# Fitting a nanobody to an aspartyl protease

This site on an aspartyl protease from a Chloroflexota bacterium mixes greasy side chains with charged ones and exposed backbone. A binder must cover the greasy parts without burying polar groups unpartnered.

Target sequence: MGLVRATGQIGKSAAELTEMRFLVDTGTSYSAVPQELREQLDLPSGTPLRIMLADRRVIDSELTTAYLKLNGRESAVPVEIVEVPEPLLGVSALEAFGLKVNPRTRALEEDSPWQRPPTVTRFRPPSRGG

Starting nanobody: EVQLVESGGGLVQPGGSLRLSCAASDYTFIFYNMGWYRQAPGKGREFVAAITLAGSTNYADSVKGRFTISRDNSKNTVYLQMNSLRAEDTAVYYCAARELRNRDKLYWGQGTQVTVSS

Here is the predicted structure of the unmutated complex.
């Protein structure tokens, strides 16, 4: 499958967005930016995070928040600070914006995963408030 | 683990309106897409409306133009404005939350009854 990229805006706030081209990576949970870009964008201090790389090494990382503008919508989303050769757009960002990759067009398109309820086969909707 | 508490149900005349609310107790509310489902007696649970973190919305065809879903992330709350109510809208309405990282994980509230009757 060929690589899919999307252009959006990212920054520390809705008022301070910078245009950014992302590699769409459906194999990662969170979007990712390298430390140099995090410093350029002045993203806030985040929470320490341990991640496992594809070669099964475990490295220390940081989970922070960035404002993302994509397809005319904007939202704060979680972002990992991780050394990658280009900014990544991960599954959580696609879900947050209700988007999916169309592999034929190599573009993002609207996704409507909610239209059928889950099958109720185990008979237990949550019965308590928490 | 998110806890969801619905409110705003009740008895209303046909053509009337109700607004449902669902408060989420999780500090990480911004990690969820939210939705509403309903279940009439003797029927399965059906989709009503959903809203993503970024505000993208989806509606069941049976409620389009009558119902509006919205969310206020500062209050950890999702709303369903129901207008032009009909007898067939009578059901228990359930709030649902879906984790952004794991779309197979769906959390449910306990439900609130909506009854549309003369």
């Amino acid at each position: 499958m060929g690589l899919v990229r999307a252009t959006g805006q990212i920054g520390k706030s809705a008022a301070e967005l910078t245009e950014m081209r992302f590699l769409v990576d459906t194999g990662t949970s969170y979007s990712a930016v390298p430390q140099e870009l995090r410093e350029q964008l002045d993203l806030p201090s985040g929470t320490p995070l341990r991640i496992m790389l594809a070669d099964r090494r475990v490295i220390d990382s940081e989970l922070t928040t960035a404002y993302l503008k994509l397809n005319g919508r904007e939202s704060a989303v979680p972002v990992e600070i991780v050394e990658v050769p280009e900014p990544l757009l991960g599954v959580s960002a696609l879900e947050a914006f209700g988007l999916k990759v169309n592999p034929r067009t190599r573009a993002l398109e609207e996704d409507s995963p909610w239209q059928r309820p889950p099958t109720v086969t185990r008979f237990r909707p949550p019965s308590r408030g928490g | 683990e998110v806890q969801l508490v619905e409110s705003g149900g009740g008895l209303v005349q046909p053509g009337g309106s109700l607004r449902l609310s669902c408060a989420a107790s999780d500090y990480t509310f911004i990690f969820y897409n939210m939705g509403w489902y309903r279940q009439a007696p003797g029927k399965g649970r059906e989709f009503v409306a959903a809203i993503t973190l970024a505000g993208s919305t989806n509606y069941a065809d049976s409620v389009k133009g009558r119902f509006t879903i919205s969310r206020d992330n500062s209050k950890n709350t999702v709303y369903l404005q129901m207008n032009s109510l009909r007898a067939e809208d009578t059901a228990v309405y359930y709030c649902a939350a879906r984790e952004l990282r794991n779309r197979d994980k769906l959390y449910w509230g306990q439900g609130t009854q909506v009854t549309v009757s003369s």

Numbering runs sequentially along each chain, with no antibody scheme. All structures and outcomes here are computed, and none has been checked by experiment. Each variant swaps binder residues in the incumbent, the best design so far.

## The CDR2 and CDR3 loops

Problem: Should we worry that Asn102 to Asp might wreck binding?

Solution: No, predicted binding improves, and this becomes the incumbent. Neither residue at this CDR3 position touches the target steadily, so contacts don't explain the gain.

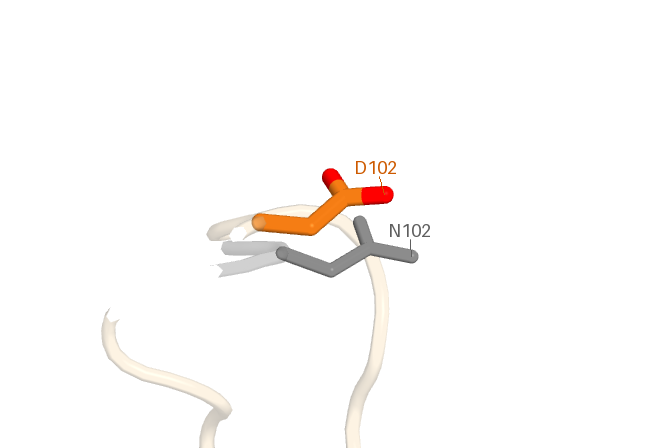
Asn102 to Asp, with the old side chain gray, the new orange, and no target residue (blue in the close-ups) near enough to draw. Each close-up shows one of several predicted models, with close polar atoms joined by dashes; only those that persist from model to model count as bonds in the text.

Problem: Consider Leu53 to Ile in CDR2. Does it raise, lower or preserve binding?

Solution: It lowers predicted binding sharply. Leu53 rests on target Ala96 and shares a backbone hydrogen bond with it. Ile keeps the touch but loses the bond, and the pose shifts. With equally greasy side chains, shape probably matters.

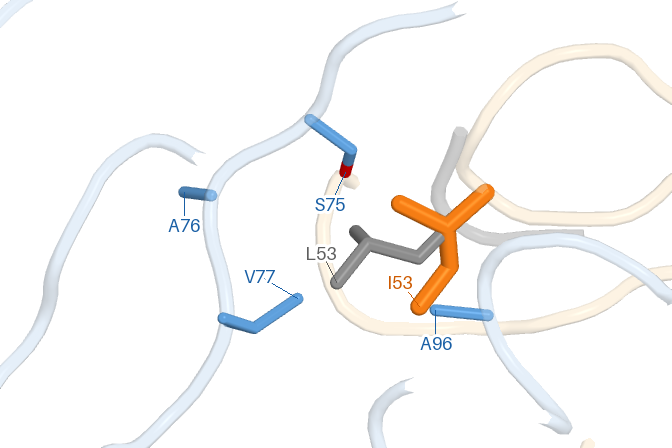
Leu53 to Ile beside target Ser75, Val77 and Ala96.

Problem: Would the nanobody bind better or worse after Leu53 to Tyr?

Solution: Worse, the model predicts. The ring adds contacts with target Val77 and Pro78, but the backbone bond to Ala96 goes. As the binder shifts, its Asn33 and Tyr37 also lose hydrogen bonds.

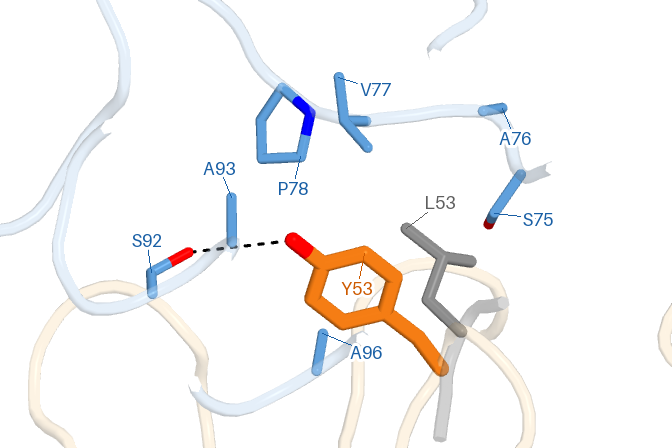
Leu53 to Tyr beside target Val77, Pro78 and Ala96.

Problem: Would the Leu106 to Gln variant lose its grip?

Solution: No, its expected grip is about the same, and Leu stays. Both CDR3 side chains lie against target Trp114 and Pro118, suggesting this spot tolerates a polar tip.

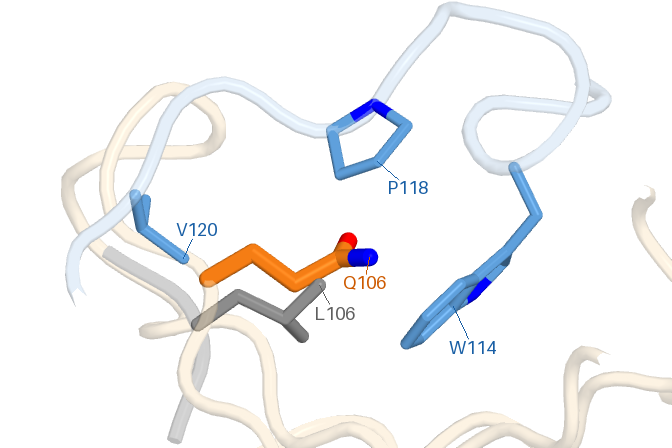
Leu106 to Gln near target Trp114, Pro118 and Val120.

## Around the target's helix and Trp114

Problem: Is the variant combining Leu100 to Lys and Arg101 to Val worse than the incumbent?

Solution: Yes, far worse in prediction, with no reliable docking. In the incumbent's CDR3, Leu100 covers the target helix at Ser92, Glu95 and Ala96, while Arg101 meets target Ser29 and Tyr30. Either swap could be responsible.

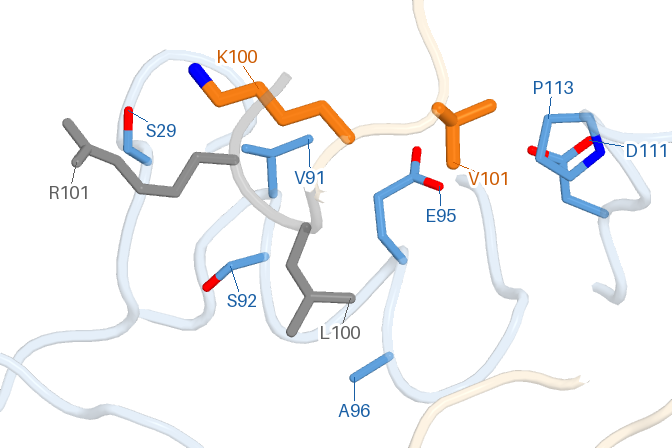
Leu100 to Lys and Arg101 to Val, overlaid on the incumbent's pose near target Ser29, Ser92, Glu95 and Ala96.

Problem: Is there reason to fear Asn33 to Arg in CDR1?

Solution: Yes, predicted binding falls steeply, and the model cannot settle on a pose. Asn33 hydrogen-bonds to the backbone of target Glu95 while touching Trp114. A long, charged side chain probably cannot fit that niche.

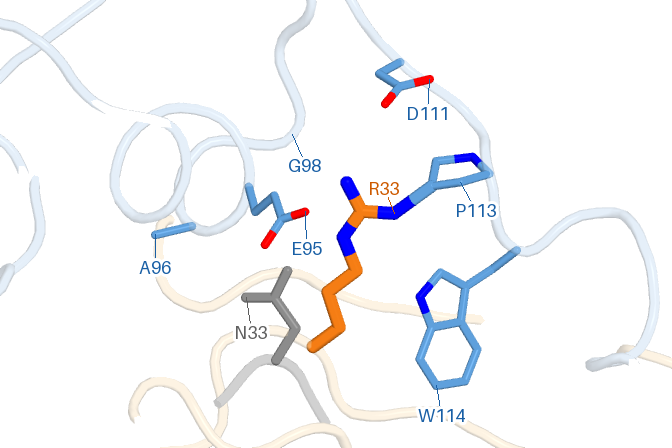
Asn33 to Arg near target Glu95, Asp111 and Trp114.

Problem: Take Arg98 to Leu in CDR3. Does binding rise, fall or hold?

Solution: It is predicted to hold, so Arg stays. Leu keeps the contact with target Trp114 and adds Pro118, although the pose shifts and binder Arg103 loses its salt bridge to target Asp111. Position 98 seems not to need a charge.

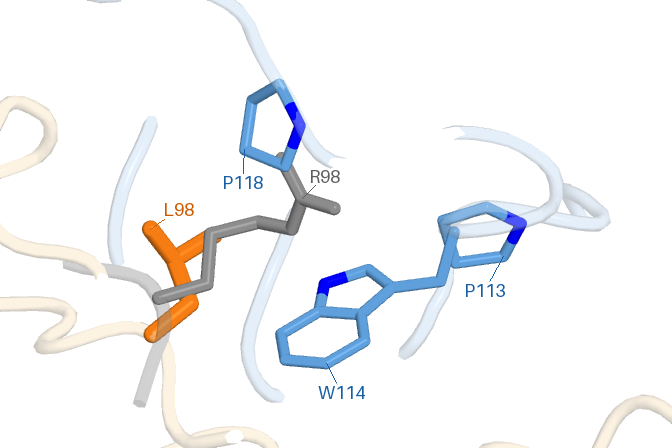
Arg98 to Leu beside target Pro113, Trp114 and Pro118.

Problem: After Leu53 to Met, would the nanobody hold its target more tightly or more loosely?

Solution: Much more loosely, by prediction. Flexible Met still touches target Ala96 but, like Ile and Tyr, gives up the backbone bond and moves the binder.

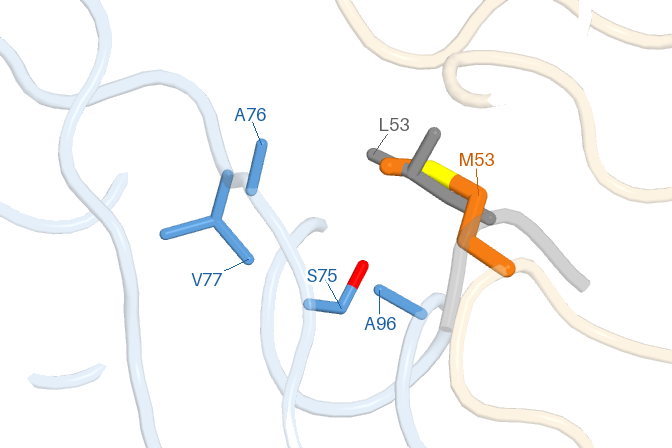
Leu53 to Met beside target Ser75, Val77 and Ala96.

Problem: With Thr52 to Asn and Leu100 to Pro, would the grip loosen?

Solution: Yes, the modelled grip loosens greatly, and no dependable pose emerges. Thr52 in CDR2 hydrogen-bonds to the backbone of target Ala96, which Leu100 also touches. Asn might misplace that bond, or Pro might distort CDR3; the effects cannot be separated.

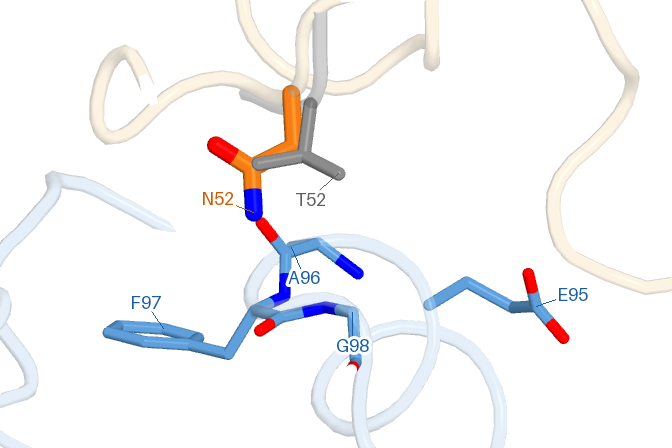
Thr52 to Asn, overlaid on the incumbent's pose near target Glu95, Ala96 and Phe97.

Problem: Does pairing Asn33 to Lys with Arg101 to Ser give a poorer binder than the incumbent?

Solution: Yes, a far poorer one in the model, which cannot place it confidently. Lys at 33 may crowd target Glu95 and Trp114, as suspected for Arg, but shortening the side chain that meets target Ser29 and Tyr30 could also contribute.

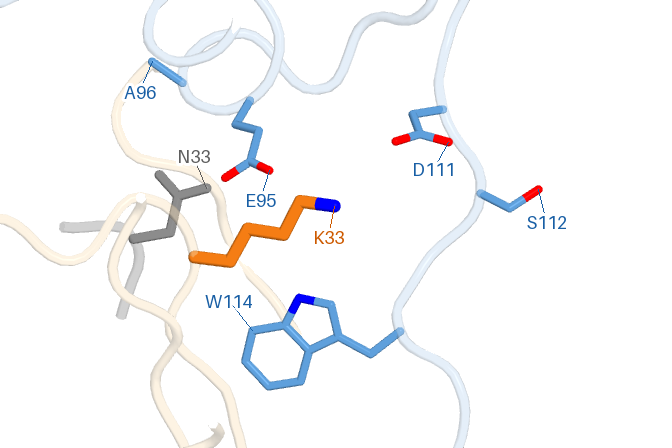
Asn33 to Lys near target Glu95, Asp111 and Trp114.

## The loops flanking the helix

Problem: Should we worry about Arg101 to Pro?

Solution: No, it is expected to enhance binding, and it joins Asp102 in the incumbent. Pro keeps target Ser29 and trades Tyr30 for Val91 and Ser92, while the backbone of binder Asp102 gains a hydrogen bond to target Glu95. The rigid ring may hold CDR3 against the helix, offsetting the lost salt bridge from binder Arg103 to target Asp111.

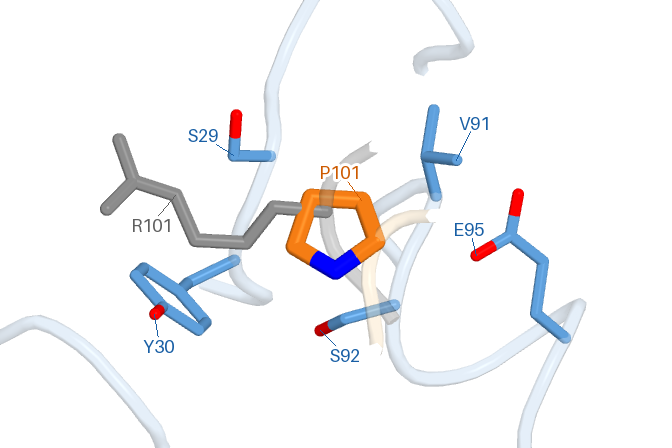
Arg101 to Pro near target Ser29, Tyr30, Val91 and Ser92.

Problem: Consider Ala54 to Tyr with Arg98 to Ile. Is binding raised, lowered or preserved?

Solution: Predicted binding drops heavily, leaving no trustworthy pose. Ala54 in CDR2 nestles against target Arg73 and Phe97 and bonds backbone to backbone with Ala96, so a ring may not fit. Position 98 tolerates Leu beside target Trp114, but that doesn't clear Ile.

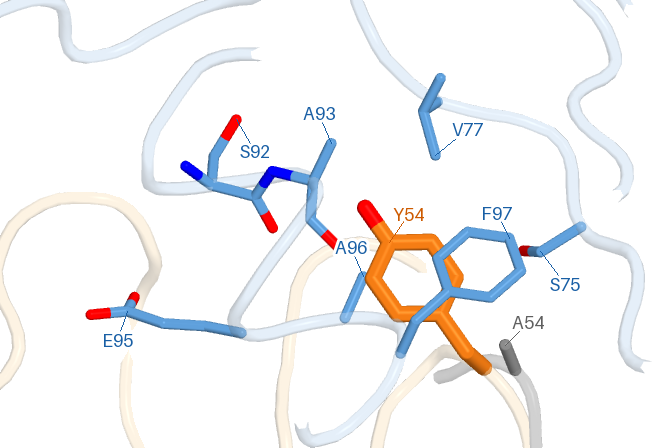
Ala54 to Tyr, overlaid on the incumbent's pose near target Ser75, Ala96 and Phe97.

Problem: Would binding be stronger or weaker after Thr52 to Trp plus Asp102 to Asn?

Solution: Weaker, according to the model. Trp touches target Ala96, Gly98 and Trp114 but lacks Thr's hydrogen bond, while Asn102 keeps the backbone bond to target Glu95. The missing bond is a plausible cause, though this variant also undoes an earlier gain.

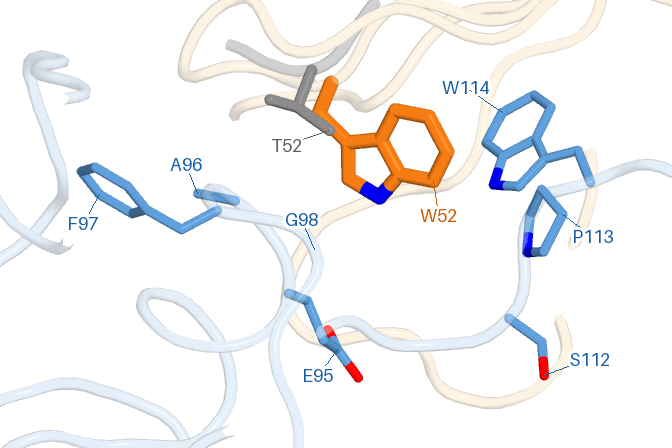
Thr52 to Trp near target Ala96, Gly98 and Trp114.

## The target's strands and the Ser29 loop

Problem: Would a variant with Phe31 to Ile and Ser56 to Val lose its hold?

Solution: No, its hold is predicted to tighten, and both swaps enter the incumbent. Ile31 in CDR1 keeps target Pro78 but leaves Tyr30; Val56 in CDR2 stays on target Arg73. The pose shifts, bringing binder Phe29 onto target Leu63 and Thr64. Leu53 gains target Ser75 and loses its backbone bond to Ala96, so that bond appears dispensable here. The new packing may explain the gain, but neither swap can claim it alone.

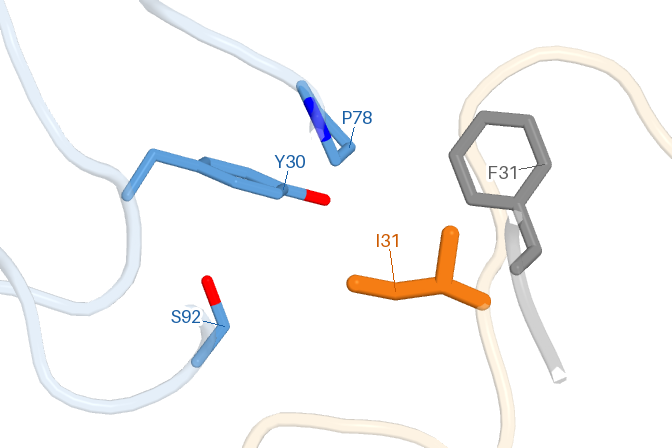
Phe31 to Ile near target Tyr30, Pro78 and Ser92.

Problem: Is the variant with Pro101 to Lys and Asp102 to Asn worse than the incumbent?

Solution: Yes, it is predicted to be far worse. Lys returns to target Tyr30, abandoning Val91 and Ser92. Asn removes a negative charge close to target Glu95 but loses the backbone bond to it. The binder shifts, and its Phe29 and Ile31 lose their contacts. Either swap might unseat CDR3.

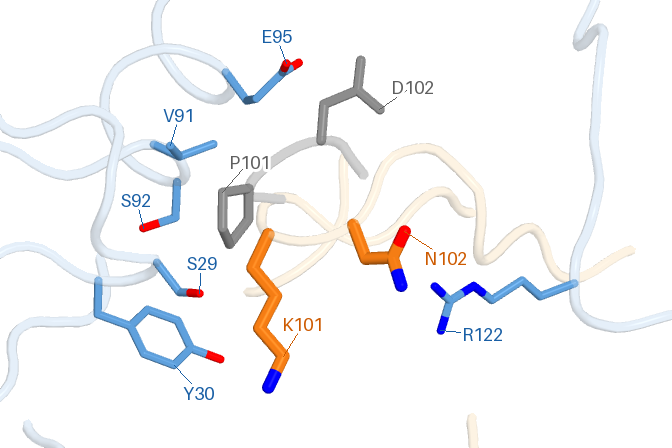
Pro101 to Lys and Asp102 to Asn near target Ser29, Tyr30, Ser92 and Glu95.

Problem: Might Leu53 to Phe wreck binding?

Solution: Yes, predicted binding worsens drastically, with no convincing pose. Leu53 now touches target Ser75 and Ala96. Since Ile, Tyr and Met also do worse, Leu's particular shape probably suits this space.

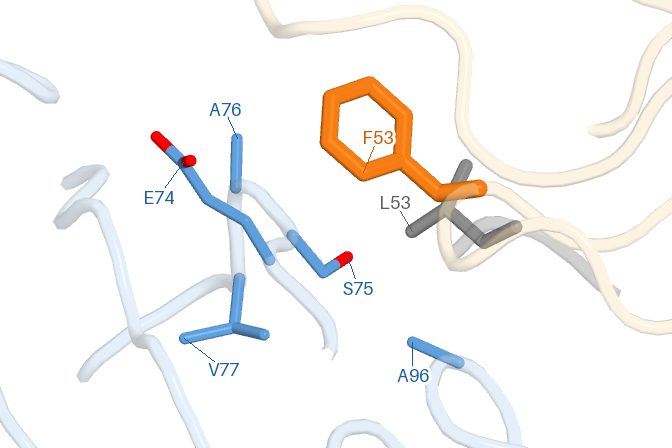
Leu53 to Phe beside target Ser75, Val77 and Ala96.

## The whole interface

The best design carries Phe31 to Ile, Ser56 to Val, Arg101 to Pro and Asn102 to Asp. Its interface is confidently modelled, and its predicted binding far exceeds the start's.

Final sequence: EVQLVESGGGLVQPGGSLRLSCAASDYTFIIYNMGWYRQAPGKGREFVAAITLAGVTNYADSVKGRFTISRDNSKNTVYLQMNSLRAEDTAVYYCAARELPDRDKLYWGQGTQVTVSS

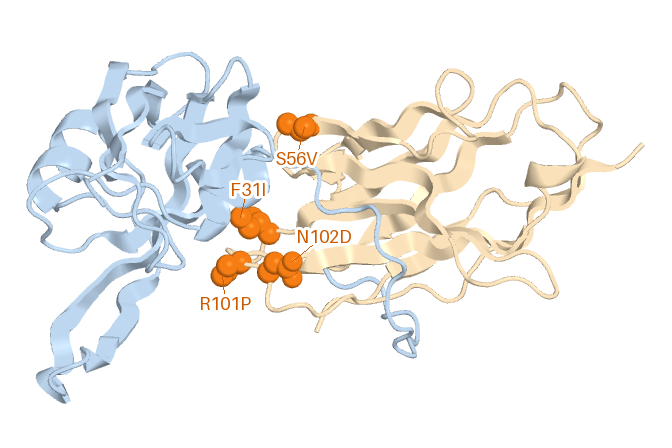
The final complex, with the target pale blue, the binder pale orange and changed side chains as orange spheres.

The predictions favor short polar side chains, binder Asn33 and Thr52, bonding to the backbone of target Glu95 and Ala96. They favor Leu at 53 and, less certainly, little Ala54 and greasy Leu100 around the same helix. CDR3 does best with rigid Pro101 followed by Asp102, while Ile31 and Val56 work as a pair against target Pro78 and Arg73.

Target Trp114 is covered by binder Asn33, Phe47, Ala50 and Arg98. Nearby there is latitude, with Leu tolerated at 98 and Gln at 106. The predictions argue against replacing Leu53, putting long positive side chains at 33 and, tentatively, placing rings at 52 or 54.